Editing a minibinder against an M48 family peptidase

The target is an M48 family peptidase from a Betaproteobacteria bacterium.

Target sequence: MADAGSRRATATTTPLRVGTQQQRLTLTHGRALDAIAALQHWLKAEGRRHLPDWLALVAADTGHRYTTVSVRLQRSRWGSCSSSGRISLNAKLLMLPPDAVRYVLVHELAHTVHMNHSRAFWSEVARHQPDWREQVRVVKARAPALPAWVHAHAKPPANLR

Starting binder sequence: MIKIIRLNGLIIQVYSYYDEEDKKTKYVLRVSTENNGGRSFVEFVSDNEKDIKKLAKFLIRKR

The predicted pose of the binder on its target:
Amino acid sequence: MADAGSRRATATTTPLRVGTQQQRLTLTHGRALDAIAALQHWLKAEGRRHLPDWLALVAADTGHRYTTVSVRLQRSRWGSCSSSGRISLNAKLLMLPPDAVRYVLVHELAHTVHMNHSRAFWSEVARHQPDWREQVRVVKARAPALPAWVHAHAKPPANLR
Amino acid sequence: MIKIIRLNGLIIQVYSYYDEEDKKTKYVLRVSTENNGGRSFVEFVSDNEKDIKKLAKFLIRKR
Repeated sequence: MADAGSRRATATTTPLRVGTQQQRLTLTHGRALDAIAALQHWLKAEGRRHLPDWLALVAADTGHRYTTVSVRLQRSRWGSCSSSGRISLNAKLLMLPPDAVRYVLVHELAHTVHMNHSRAFWSEVARHQPDWREQVRVVKARAPALPAWVHAHAKPPANLR
Repeated sequence: MIKIIRLNGLIIQVYSYYDEEDKKTKYVLRVSTENNGGRSFVEFVSDNEKDIKKLAKFLIRKR
């Protein structure tokens, strides 16, 4: 899998930059809120860097078409698809194993041809992800185990100010 | 020393090094995801080990 490109996002930078993106931030004055915001920004940026390309690869494999893709970091949904084929993906998908990510992508792509969770919808999902029931279990197990900051709106403890 | 925690697709590493320019030990918390093999990450650096440890504890909290 090719990287989408190397990018830097730094607050304080050292010669430790390697790979696609490196950020180094100094904890001065105990600003835990800045640390959480930096991590959420980083995760969203990673999502925007990788998930659209991943969706495109899966869509090419399944034969589905969609109009646009956007990436957000939000508390509840892993993804969505509008009736016009606009797909929204949650950056926290990066916290799932690759096969579970693929399942979510197939799920949203199936909505481009079946908007409701009908028998036809699940047949479409199963055709492209035969183990979808296992992946549903994986997603359900991982969601409550994620660290709180991964869900938008988490607040740092006050004693890290 | 390096301590590594793998938690639900995150890799959290805590280590230290001596900074020759500042003549101080620096403590680092590094966060990356497993899906990119650790190639993209964020590091938080402090002179205070307790601050780094507290942040690490907070970052693994589920609630």

All structures and binding outcomes here are computed, and none has been measured.

Round 1 tries Ser40→Asn in a binder loop. The serine hydrogen-bonds to the target's Trp42, Glu46 and Gln21 backbone. The variant is predicted to bind more weakly than the start. Asparagine keeps the Gln21 bond and rests against target Thr20 and Glu46, but loses the other hydrogen bonds, which probably outweighs the added packing.

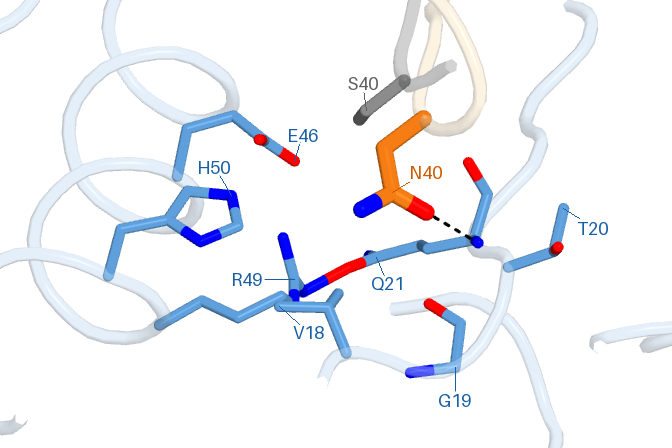
Ser40→Asn, with the old side chain gray, the new one orange, and target residues including Gln21 and Glu46 blue. Only one of the repeated predictions is pictured each time, with dashes for its possible hydrogen bonds; only those that persist from model to model count as bonds in the text.

Round 2 replaces the same hydrogen-bonding serine through Ser40→Gln. The modelled interface deteriorates sharply. Glutamine touches target Gln21 and Glu46 without bonding to either, so its longer arm likely carries the polar group past its partners.

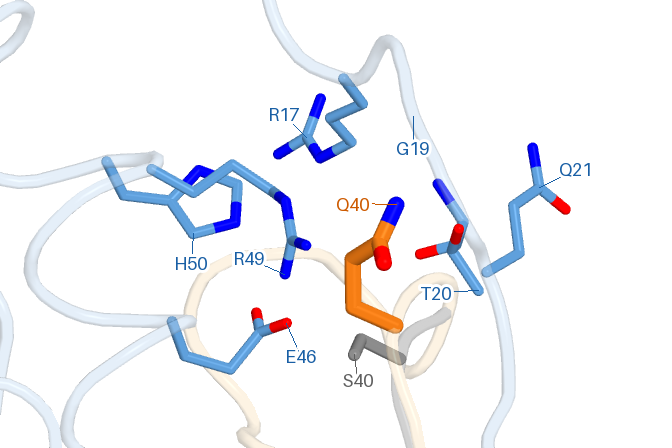
Ser40→Gln beside target Thr20, Gln21 and Glu46.

Round 3 makes Leu59→Pro in the binder's helix. The leucine lies against target Leu39 and Trp149, and its backbone bonds to that tryptophan. The calculation strongly disfavors the edit. No reliable bound arrangement emerges, plausibly because proline distorts the helix as well as removing leucine's hydrophobic reach.

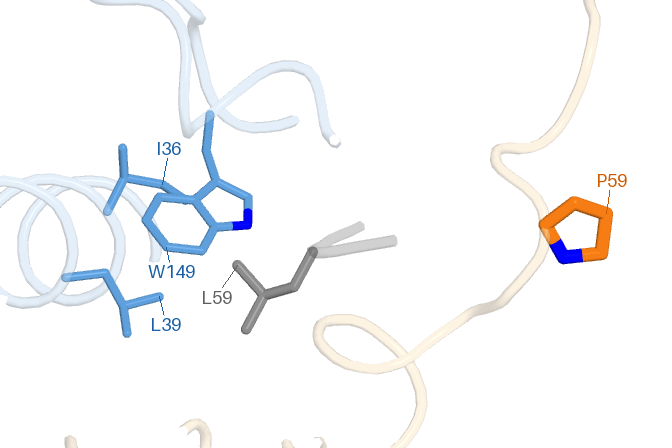
Leu59→Pro, overlaid on the earlier pose, near target Ile36, Leu39 and Trp149.

Round 4 combines Ser46→His + Lys54→His + Leu59→Lys. The serine grazes target Leu27, the lysine meets target Leu160, and the leucine covers target Leu39 and Trp149. Predicted binding is much weaker, and the binder cannot be placed with confidence. A charge in leucine's hydrophobic site is a reasonable suspect, though the edits are not separated.

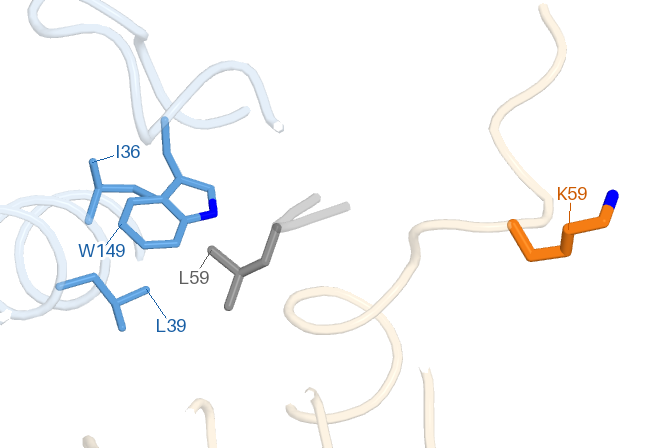
Leu59→Lys, overlaid on the earlier pose, with target Ile36, Leu39 and Trp149.

Round 5 brings Phe41→Met + Phe44→Tyr + Arg61→Ala. In the binder's fourth strand, Phe41 pairs with the backbone of target Gln21 and Gln23, while Phe44 nestles among target Leu25, Leu27, Ala35, Ala38 and Leu39. The arginine shares a backbone bond with target Ala148. This set is heavily disfavored by the calculation. Without a trustworthy pose the cause is uncertain, but a tyrosine hydroxyl may be costly to bury in so nonpolar a pocket.

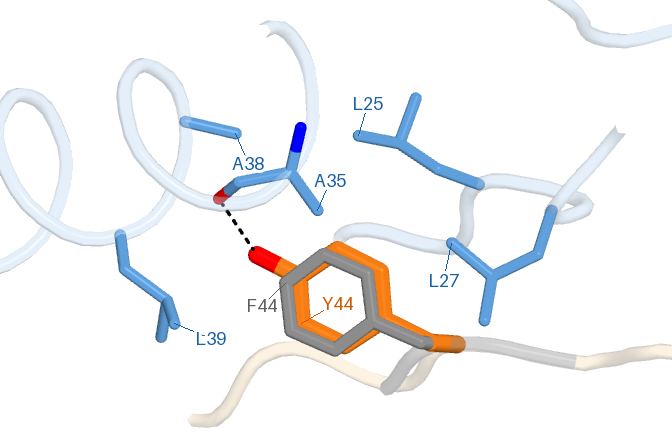
Phe44→Tyr among target Leu25, Leu27, Ala35, Ala38 and Leu39.

Round 6 edits three strands with Leu7→Ile + Thr33→Ser + Val42→Ile. On the target, the leucine touches Pro147, the threonine Trp42, and the valine Gln23 and Trp42. The modelled interface improves, and this becomes the running best. Binder Ile7 keeps its proline contact, Ser33 only skims the tryptophan, and Ile42 additionally reaches target Ala38 and Leu39. Fuller packing against that target helix may explain the gain, although no edit is tested alone.

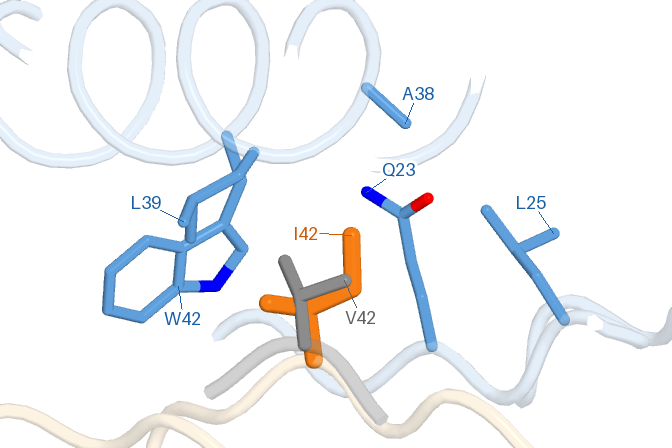
Val42→Ile with target Gln23, Ala38, Leu39 and Trp42.

Round 7 applies Arg39→Leu + Val45→Asp + Lys62→Met. The arginine contacts target Thr20 and Gln22, the valine touches target Arg24 and pairs with the Leu25 and Leu27 backbone, and the lysine meets target Ala145. The result is predicted to bind far more weakly. Aspartate preserves the pairing and even bonds to target Thr26, while leucine makes only glancing contact. The lost loop contacts, or aspartate's poor fit in strands, could be responsible.

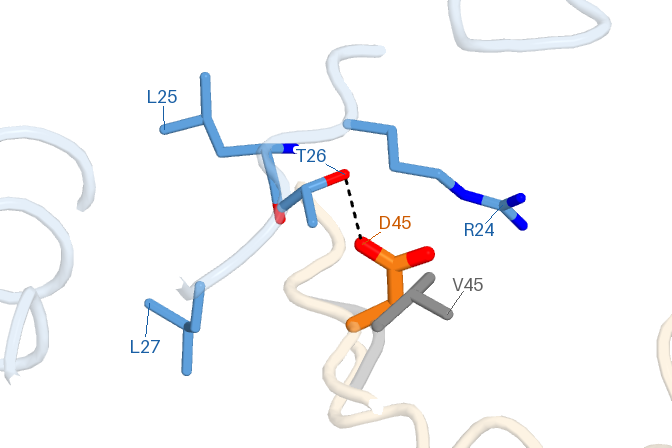
Val45→Asp alongside target Arg24, Leu25, Thr26 and Leu27.

Round 8 tests Glu43→Lys + Arg61→Lys + Lys62→Leu. The glutamate pairs with the target strand and forms a salt bridge to its Arg24; the other two contact target Ala148 and Ala145. The modelled interface deteriorates greatly. Backbone bonds at the edited sites survive, but the salt bridge disappears. Placing a positive charge beside the target's arginine is a likely contributor.

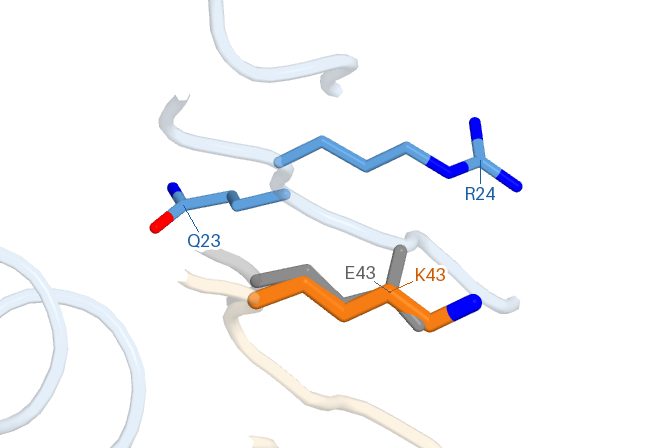
Glu43→Lys opposite target Gln23 and Arg24.

Round 9 is Asn35→Pro, at a loop residue that hydrogen-bonds to the backbone of target Leu94. The calculation disfavors it. Proline merely brushes target Thr14 and cannot donate a hydrogen bond, so the loss may reflect both the missing bond and a stiffer loop.

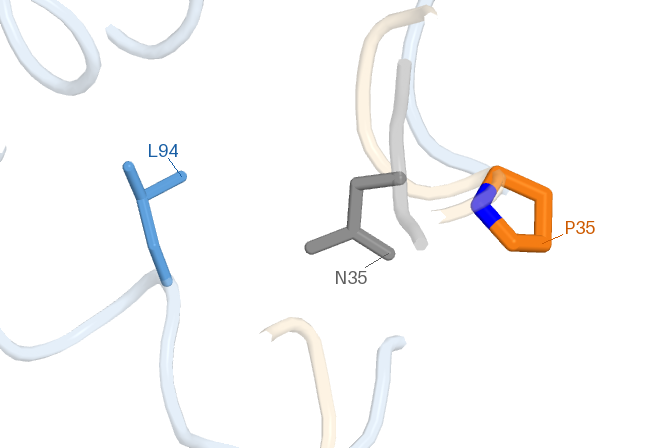
Asn35→Pro with target Leu94.

Round 10 joins Ser40→Asn + Phe58→Val + Lys62→Pro. The serine bonds to target Gln21 and Glu46, the helix phenylalanine leans on target Ile36, and the lysine on target Ala145. Weaker binding is predicted. This time asparagine retains both bonds, and valine still reaches the isoleucine, but proline hardly engages the target. Reduced hydrophobic bulk or a constrained tail might account for it.

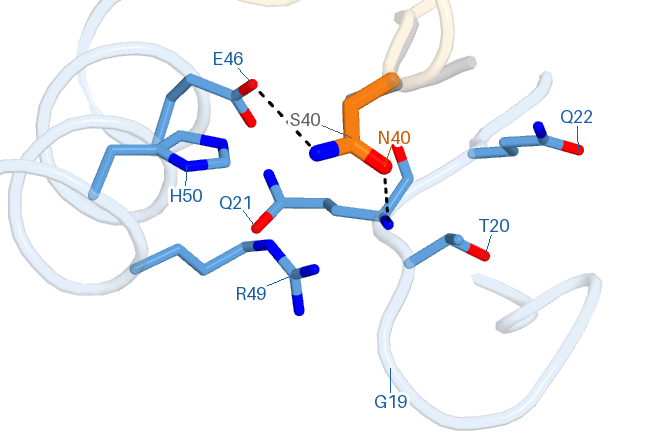
Ser40→Asn near target Thr20, Gln21 and Glu46.

Round 11 introduces Ile7→Val + Leu10→Met + Asp51→Ser. The isoleucine touches target Pro147, the leucine in the second strand sits among target Trp42, Met95 and Trp149, and the helix aspartate bonds to target His29. The variant is strongly disfavored by the calculation. Valine keeps its contact, but methionine misses Trp149 and serine lets go of His29, suggesting that losses at separate sites add up.

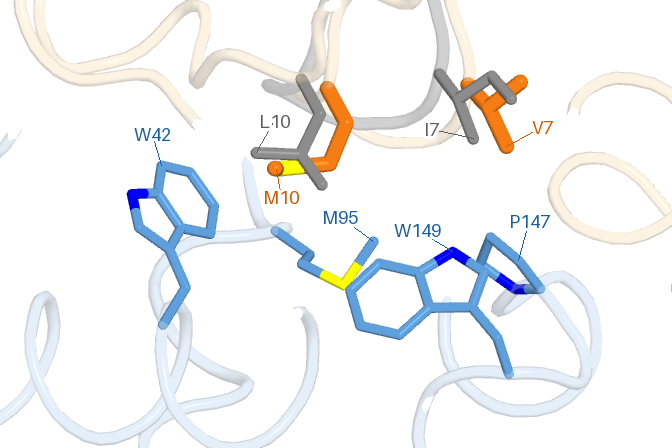
Leu10→Met and Ile7→Val with target Trp42, Met95, Pro147 and Trp149.

Round 12 makes Asn8→Gly in the turn between the binder's first two strands, where asparagine rests on target Met95 and Leu146. The design is predicted to bind more tightly and becomes the running best. Glycine itself touches little, but binder Gly9 gains a backbone bond with target Leu94, and binder Ile7 now reaches target Met95. Removing the side chain seems to let the turn settle against this target surface.

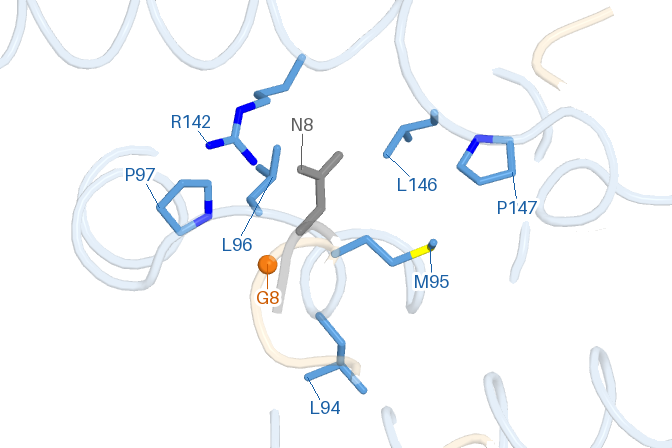
Asn8→Gly near target Leu94, Met95 and Leu146.

Round 13 tries Ile7→Arg + Gly8→Ala + Glu34→Leu. The isoleucine contacts target Met95 and Pro147, the glycine lightly brushes the surface nearby, and the glutamate has no lasting partner. A large deterioration of the modelled interface follows. Alanine touches Pro147, but neither arginine nor leucine holds a contact, and binder Gly9 loses its bond to target Leu94. The turn probably needs its hydrophobic anchor, its flexibility, or both.

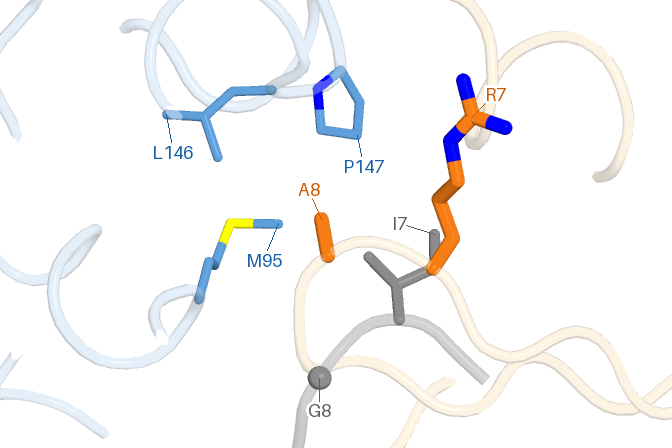
Gly8→Ala and Ile7→Arg, with the old binder overlaid on the new pose, by target Met95, Leu146 and Pro147.

Round 14 reverses a charge in the third strand with Arg30→Glu. The arginine only grazes target Asp3. Binding is predicted to be much weaker. Glutamate forms a salt bridge with target Arg17, but the binder shifts, and its Ser33 loses target Trp42 and Glu46. The new ion pair apparently comes at the expense of the overall fit.

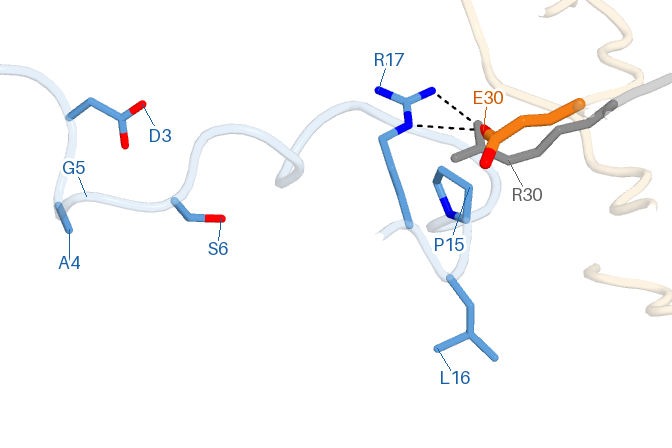
Arg30→Glu with target Asp3 and Arg17.

Round 15 combines Ile7→Met + Arg30→Leu + Phe41→Arg. The isoleucine meets target Met95 and Pro147, and the arginine skims target Asp3. Besides its strand pairing, the phenylalanine's backbone bonds to target Trp42. The calculation disfavors this combination. Pairing persists without the Trp42 bond, leucine finds no steady partner, and methionine trades target Met95 for Trp149. These mixed changes do not single out a cause.

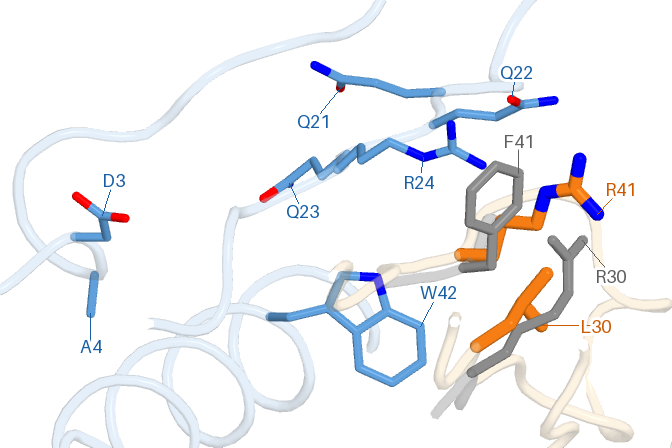
Phe41→Arg and Arg30→Leu with target Asp3, Gln22, Arg24 and Trp42.

Round 16 applies Val31→Ala + Asp51→Gly + Lys62→Arg. The valine, in the third strand, presses on target Leu39 and Trp42, the aspartate bonds to target His29, and the lysine touches target Ala145. The modelled interface deteriorates markedly. Arginine keeps the lysine's contact, but alanine scarcely reaches its neighbors and glycine loses the histidine. Thinner packing and a less stable helix are plausible reasons.

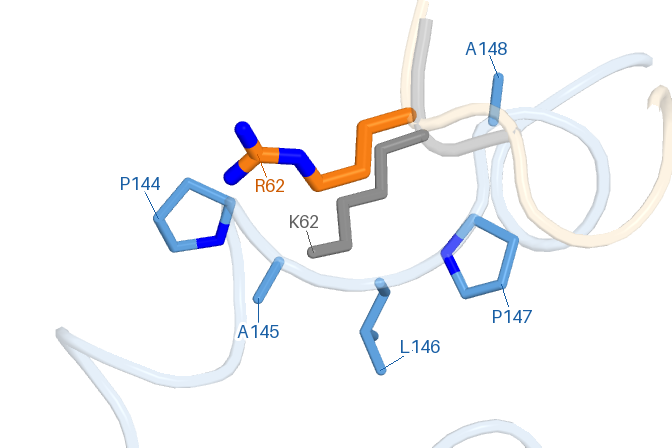
Lys62→Arg beside target Pro144, Ala145 and Ala148.

Round 17 tests Asn36→Ser + Ser40→Asn + Leu59→Val. The loop asparagine bonds to target His50, the serine to target Gln21 and Glu46, and the leucine contacts target Leu39 and Trp149. The calculation favors the set, which becomes the running best. Binder Ser36 gives up the histidine bond, Asn40 keeps both bonds while adding packing on target Thr20 and Glu46, and Val59 preserves leucine's contacts. Elsewhere, binder Leu10 and Leu55 gain target Leu43 and Ala35, respectively, hinting at a closer fit. Since Ser40→Asn is disfavored in rounds 1 and 10, it may depend on context or simply be carried by its companions.

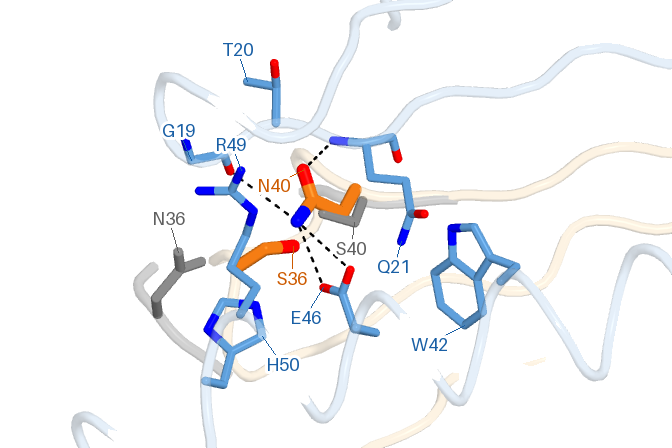
Ser40→Asn and Asn36→Ser near target Thr20, Gln21, Glu46 and His50.

The round 17 design is the overall best, with a confidently modelled interface, and is predicted to bind far more tightly than the start. It carries Leu7→Ile + Asn8→Gly + Thr33→Ser + Asn36→Ser + Ser40→Asn + Val42→Ile + Leu59→Val.

Final binder sequence: MIKIIRIGGLIIQVYSYYDEEDKKTKYVLRVSSENSGGRNFIEFVSDNEKDIKKLAKFVIRKR

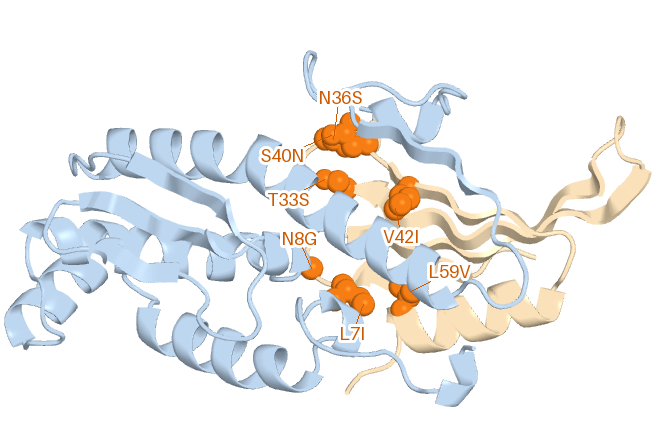
The final complex, with the target pale blue, the binder pale orange, and side chains that differ from the start as orange spheres.

The predictions favor a binder whose residues 41 to 45 pair as a strand with target Gln21 to Leu27, backed by hydrophobic packing. Binder Val31, Ile42 and Phe44 cover the target helix around Ala38, Leu39 and Trp42, and binder Leu10 bridges target Trp42 and Met95. From the binder's helix, Leu55, Phe58 and a leucine or valine at 59 extend the cover across target Leu27, Ile36 and Trp149. In the binder's first turn, the favored pattern is isoleucine at 7 and glycine at 8, with Gly9 bonding to target Leu94.

Around that core, the favored designs keep specific polar partners: binder Glu43 for target Arg24, binder Asp51 for target His29, and a serine or asparagine at binder position 40 that bonds to both target Gln21 and Glu46. Single edits argue against proline at binder positions 35 and 59, glutamine at 40 and glutamate at 30. Less directly, the combined edits suggest avoiding charged or polar groups at 7, 44, 45 and 59, a positive charge at 43, and smaller side chains at 31, 51 and 58.